Biochemist: The target is a DUF3291 domain-containing protein from Chloroflexota, with this sequence: MAKVVLYTFAIFKEPRDSESNKEFHDRNPFVYVSAENTPGFGDRAGLSWKRNHADRNDDWGDRDVSPRFLTTGNHRDTAATLSVWDDVESVYAFTYAGFHAEVLKKRYDWFVKGDWPAYVSWWIPDDEIPTRAEGSIRLEHLHDNGPTAHAFDFKKPFDAQGQPLTMDREKIKHHAEIVRSHMRPGSD

The starting minibinder is: MTLEEMLRLLERMVRARARQRAREAGDPNPENVELSPEDIEWFLRYKKDVVRSHNKGSSDDSDFAFLL

Predicted structure:
């Protein structure tokens, strides 16, 4: 069964450790916690307990690779993620609800507003692990060609067979309710 | 949000995760589920991330930002 990849990319307006970015860094772990608790989540790069090994690289490839939109060449200036999901509806619901939606509302407090795309999706076989280098290339492809089955966004998504996808809105609604609940977990 | 509030929120999310897993397993009383050793380990790993991010404003060079 195929899986859909989400690669995200942003450039900090100020150095990563600046006081202006403190709120982003406080919110950051909860977005990951929310993703891991979203129906349809598969796996992601950058798990902190895997990085406690001596090896700075992981199965998701070289950390020091970015799309050409990073003009400084300093990868510490970036915020990038890579994750795999069961389908487009699951990652869509995660993206626009709960903790991640709150981060999106404030993204330009922390990140450059560029004329390039902030994220890209594509399909992979279930047994593959995508790489950061691949994410960089797919993001550039989306920018250069607009959405295609090779590289798409949520405005014009594609299914695993390469056809335009009409998203299942009831699935999105159901998943989004779960994702929103992450911000208020249990009334107890 | 204070660090204490952040850690309490994380604990509540861990409990919600355990309840959801119990529902999927057909537990008739999922609200009564106890945290497993795996749940506690997951909490402690994310607690480390929450504390590090809060105290440093950012973790070291090996950290990645998340989905945006």
């Amino acid at each position: 069964m195929a899986k859909v990849v989400l690669y995200t990319f942003a450039i900090f307006k100020e150095p990563r450790d600046s006081e202006s970015n403190k709120e982003f860094h406080d919110r950051n772990p909860f977005v990951y916690v929310s993703a891991e608790n979203t129906p349809g989540f598969g796996d992601r790069a950058g798990l902190s307990w895997k990085r406690n090994h001596a090896d700075r690289n992981d199965d998701w490839g070289d950390r020091d690779v970015s799309p050409r939109f990073l003009t400084t060449g300093n990868h510490r200036d970036t915020a990038a993620t890579l994750s795999v999901w069961d389908d487009v509806e699951s990652v869509y619901a995660f993206t626009y609800a709960g903790f991640h939606a709150e981060v999106l509302k404030k993204r330009y407090d922390w990140f450059v507003k560029g004329d390039w795309p902030a994220y890209v999706s594509w399909w992979i076989p279930d047994d593959e692990i995508p790489t950061r280098a691949e994410g960089s290339i797919r993001l550039e492809h989306l920018h250069d060609n607009g959405p295609t089955a090779h590289a798409f966004d949520f405005k014009k998504p594609f299914d695993a067979q390469g056809q335009p996808l009409t998203m299942d809105r009831e699935k999105i609604k159901h998943h989004a309710e779960i994702v929103r609940s992450h911000m208020r977990p249990g009334s107890d | 949000m204070t660090l204490e509030e952040m850690l309490r929120l994380l604990e509540r999310m861990v409990r919600a995760r355990a309840r959801q897993r119990a529902r999927e397993a057909g537990d008739p009383n999922p609200e009564n589920v106890e945290l497993s050793p795996e749940d506690i380990e997951w909490f402690l790993r994310y607690k480390k991330d929450v504390v590090r991010s809060h105290n440093k404003g950012s973790s070291d060079d090996s950290d990645f930002a998340f989905l945006l």

Structural biologist: The structures and effects here all come from a prediction model, with no binding measurements behind them.

Biochemist: In the binder's second helix, W42 touches target V33 and hydrogen-bonds to E36, while D61 in its tail forms a salt bridge with target R76. What does W42Y/D61S do?

Structural biologist: The pair is predicted to be helpful and becomes the parent sequence. Y42 keeps the bond to E36, and S61 reaches R76 through a backbone hydrogen bond. Tyrosine may suit this polar spot, but neither substitution can take the credit alone.

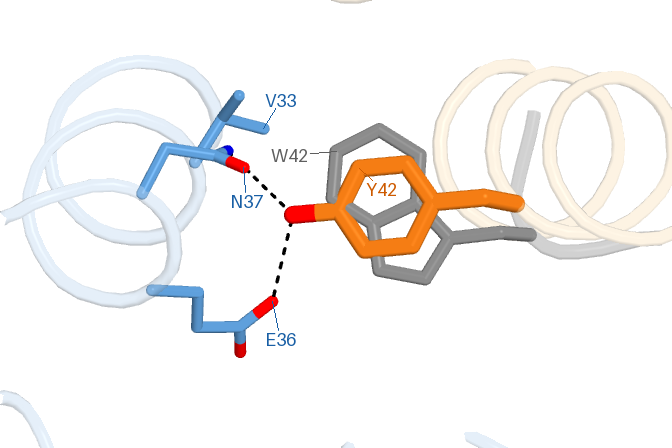
W42Y near target V33, E36 and N37, with the old side chain gray, the new one orange and target residues blue. Dashes in these pictures mark polar contacts in a single prediction; the text counts only contacts that most of the models share.

Biochemist: The binder's last residue, L68, lies against target R107 and F111. How does L68M fare?

Structural biologist: It is predicted to be harmless, with no gain, so the parent sequence stays. M68 settles among target L6, T95, L104, Y119 and F154, suggesting that the tail's end has alternative resting places.

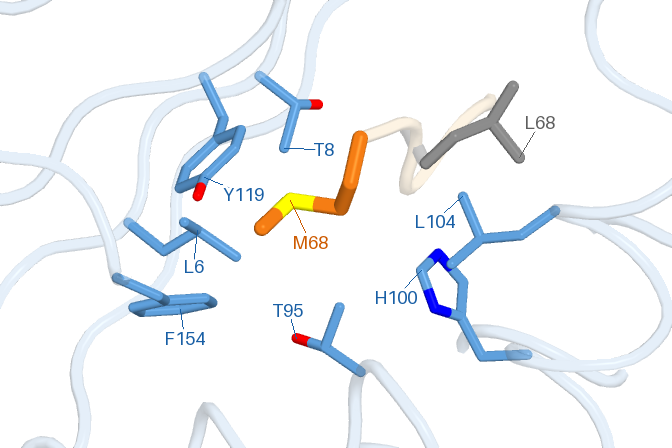
L68M, with the old binder laid onto the new pose, near target L6, L104, Y119 and F154.

Biochemist: Next is L10P/Y46V. Binder L10, in the first helix, touches target F30. Y46, in the second, contacts target Y32, V33 and W49 and hydrogen-bonds to E36 and R44.

Structural biologist: This is predicted to be very harmful, and the binder shifts position. P10 still meets F30, but V46 retains only V33. Proline probably disturbs the helix, and valine cannot supply those hydrogen bonds; either could be responsible.

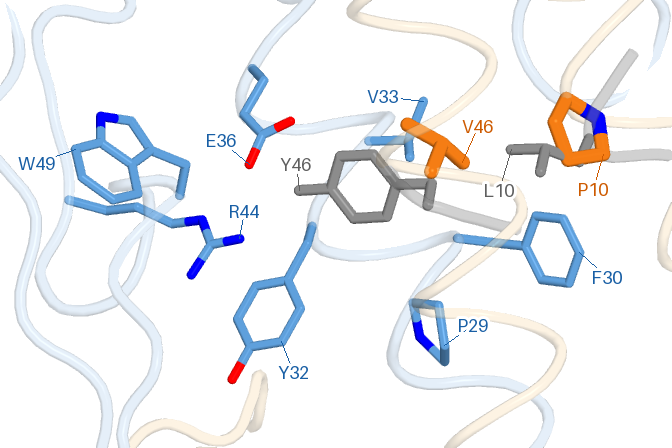
Y46V and L10P with target F30, V33, E36, R44 and W49.

Biochemist: What about A65V? That tail alanine sits against target F24 and A79.

Structural biologist: The change is predicted to be harmless, though no improvement. V65 stays by F24, and its backbone bonds to target Y32, so there seems to be room for a slightly larger group.

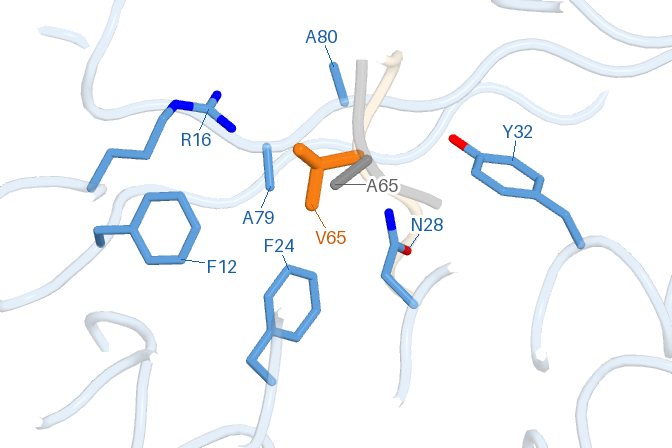
A65V beside target F24, Y32 and A79.

Biochemist: In the binder's first helix, L9 touches target F30 and F99, and M13 touches F30, V33 and S34. What happens with L9A/M13A?

Structural biologist: Together they are predicted to be severely harmful, and the binding position moves. A9 keeps only F30, while A13 just grazes target V33 and H182. Methyl groups are probably too short to cover this hydrophobic patch, though the two losses cannot be separated.

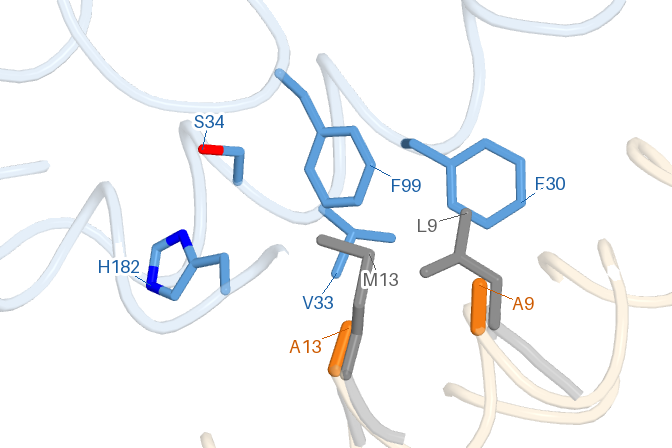
M13A and L9A facing target F30, V33, S34 and F99.

Biochemist: Back in the tail, F66 rests against target Y32 and bonds to it through the backbone. And F66V?

Structural biologist: Valine is predicted to be harmless, leaving the parent sequence in place. The backbone bond survives, and V66 touches target A79 and T81. The ring appears dispensable.

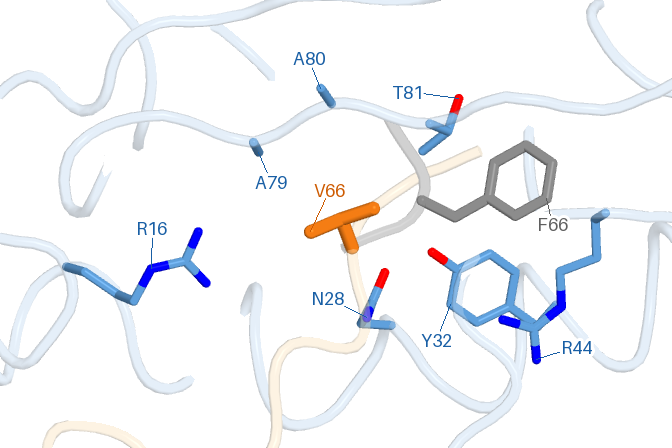
F66V near target Y32, A79 and T81.

Biochemist: L10I/R19L alters the first helix, where L10 meets target F30 and R19 only brushes target S187. What is the effect?

Structural biologist: The combination is predicted to be harmful. I10 still touches F30, and L19 finds no consistent partner. The contacts explain little, although isoleucine favors helices less than leucine does.

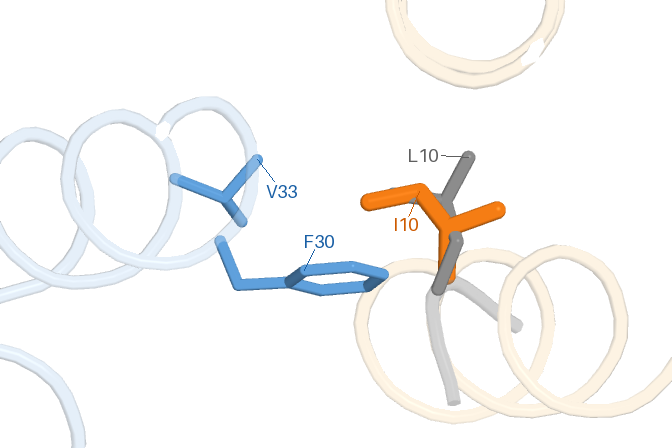
L10I next to target F30 and V33.

Biochemist: Consider Y46H/D63E. Binder Y46 has its ring contacts and its bonds to target E36 and R44, while D63 in the tail makes glancing contact with target R16 and R63.

Structural biologist: This variant is predicted to be harmless, but does not replace the parent sequence. H46 keeps V33 and the hydrogen bond to E36, and E63 makes a backbone bond to R16. A smaller polar ring may preserve what matters most at 46.

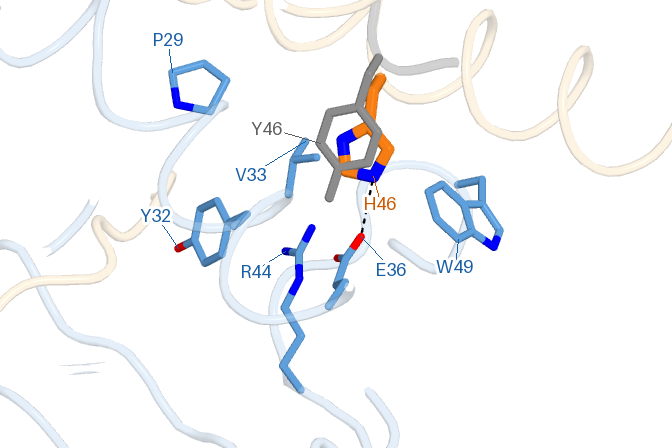
Y46H with target V33, E36, R44 and W49.

Biochemist: The tail's F64 touches target A80, T81 and R132, with a backbone bond to Y32. Does F64M matter?

Structural biologist: It is predicted to be harmless, and the parent sequence stands. M64 only skims target R16, F24, N28 and Y32, but binder D63 gains a salt bridge to R132. The tail may compensate by rearranging.

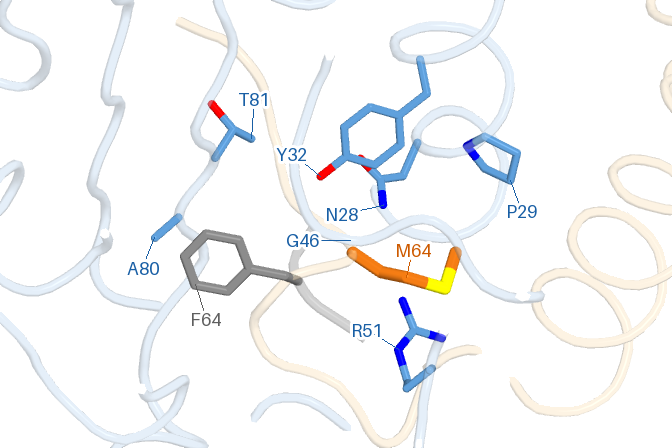
F64M near target N28, Y32, A80 and T81.

Biochemist: How about L10F/R12P? In the first helix, L10 contacts target F30 and R12 lies along target P185.

Structural biologist: That pairing is predicted to be strongly harmful. F10 remains against F30, and P12 touches target R184. Proline lacks the backbone NH that a helix needs, making it the likelier culprit, though the bulkier F10 could contribute.

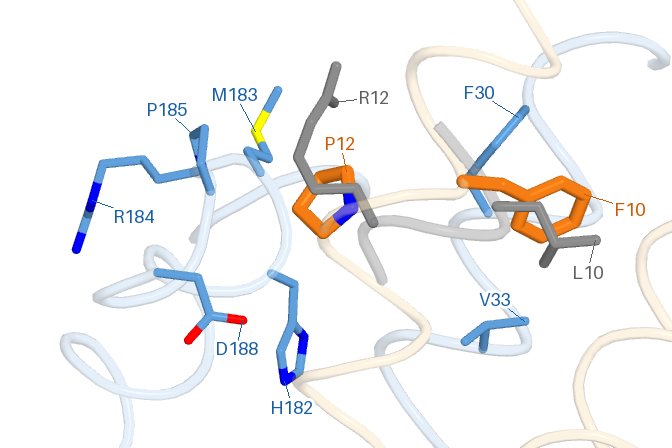
R12P and L10F with target F30, R184 and P185.

Biochemist: Now Y46M alone, replacing the tyrosine that touches target Y32, V33 and W49 and bonds to E36 and R44?

Structural biologist: Methionine is predicted to be harmful. It reaches V33 and W49 but makes neither hydrogen bond. Since histidine kept the E36 bond in a tolerated variant, while valine lost it in a harmful one, that bond probably matters.

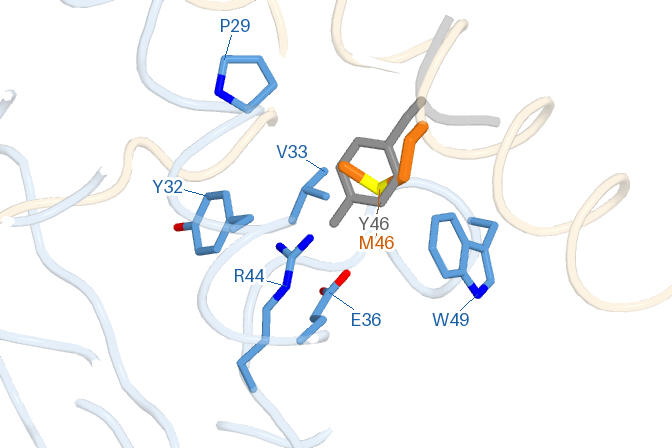
Y46M among target V33, E36, R44 and W49.

Biochemist: One turn away, binder Y42 also hydrogen-bonds to target E36. What comes of Y42M?

Structural biologist: It is predicted to be harmful too. M42 touches target V33 and E36 without the hydrogen bond. Both tryptophan and tyrosine offer that carboxylate a donor, which hydrophobic contact apparently cannot replace.

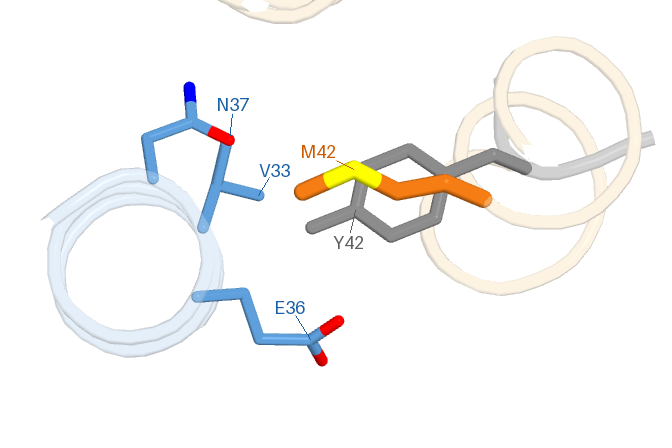
Y42M beside target V33, E36 and N37.

Biochemist: R45, also in the second helix, leans on target W49. What does R45Y bring?

Structural biologist: Tyrosine is predicted to be helpful, and this becomes the parent sequence. Y45 contacts target W49 and N52 and hydrogen-bonds to the backbone of L47. Binder E38 and Y42 now engage W49 too. The ring probably fits against the tryptophan while its hydroxyl adds an anchor.

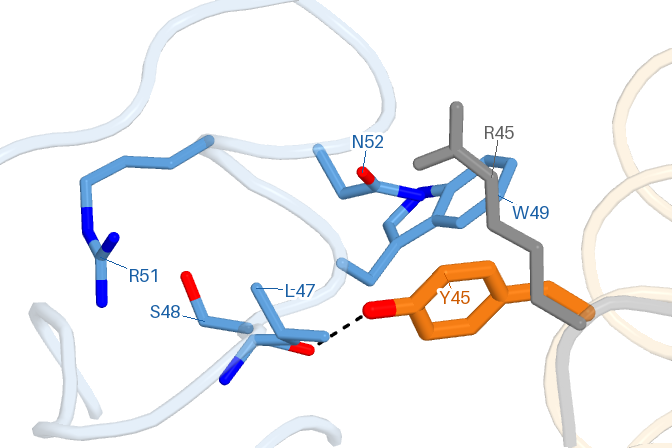
R45Y with target L47, W49 and N52.

Biochemist: In this parent sequence, Y42 bonds to target E36 and N37 and touches W49, while F66 touches target F24. What about Y42M/F66Y?

Structural biologist: The two together are predicted to be harmful. Y66 gains neighbors, including target V31, F94 and H100, but M42 keeps only W49, and binder Y45 loses its bond to L47. Given the effect of Y42M alone, the missing hydrogen bonds are the likely cause.

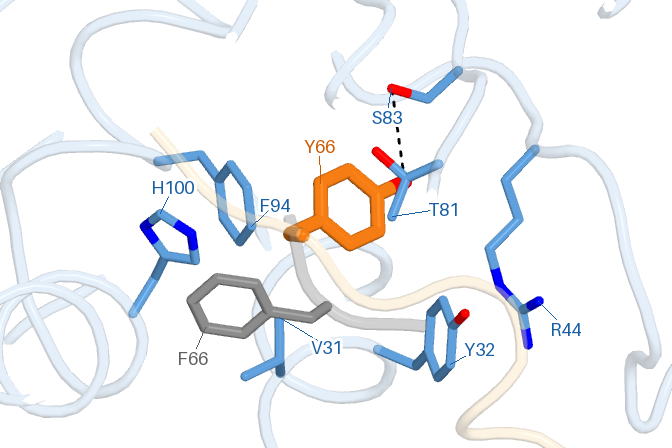
F66Y among target V31, T81, F94 and H100.

Biochemist: And R12Y/E41D? Binder R12 touches target P185, while E41, in the second helix, lies at the fringe of target W49 and H53.

Structural biologist: This one is predicted to be harmful. Y12 spreads along target H182 to P185 and bonds to the R184 backbone, while D41 remains marginal. However, binder E38, Y42 and Y45 lose their bonds to target W49, N37 and L47, respectively. Those losses may outweigh the gain, but either substitution could cause them.

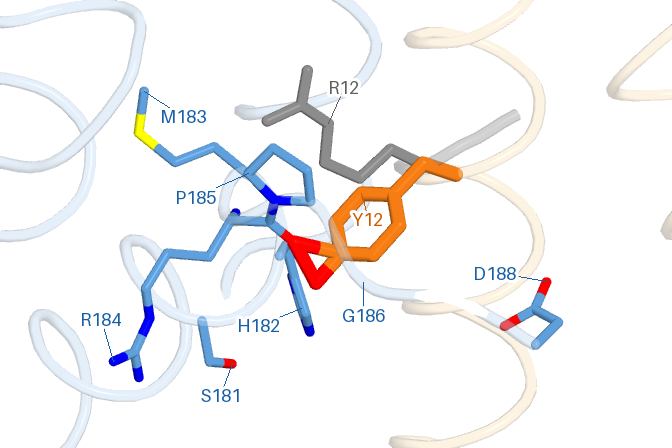
R12Y alongside target H182, M183, R184 and P185.

Biochemist: Which design comes out best overall?

Structural biologist: The one carrying W42Y/R45Y/D61S, which is predicted to be far better than the start and has a confidently modelled interface. Its sequence is: MTLEEMLRLLERMVRARARQRAREAGDPNPENVELSPEDIEYFLYYKKDVVRSHNKGSSDSSDFAFLL

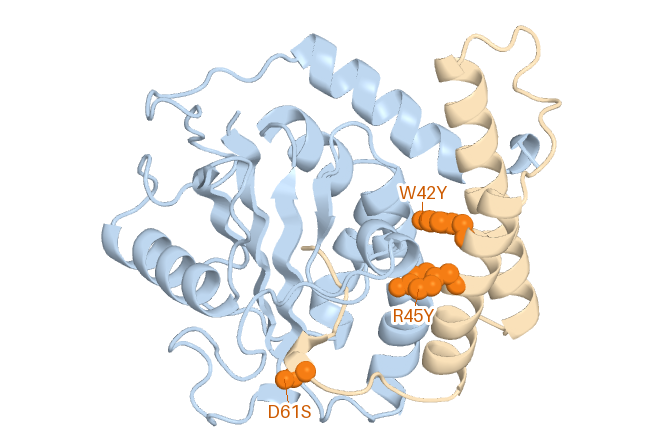
The final complex, with the target pale blue, the binder pale orange and side chains that differ from the start as orange spheres.

Biochemist: So what does this target want from a binder?

Structural biologist: The predictions favor two helices that share the work. The first uses sizeable hydrophobic side chains, M6, L9, L10 and M13, to cover the patch around target F30, V33 and F99. The second needs rings that can hydrogen-bond: tyrosine at 42 and tyrosine, or possibly histidine, at 46 for target E36, plus tyrosine at 45 for target W49 and the L47 backbone.

The tail tolerates varied hydrophobic residues at 64, 65, 66 and 68, and extra contacts there bring no clear predicted gain. The predictions argue against proline in the first helix, trimming 9 and 13 together, and giving up the hydrogen-bond donors at 42 or 46.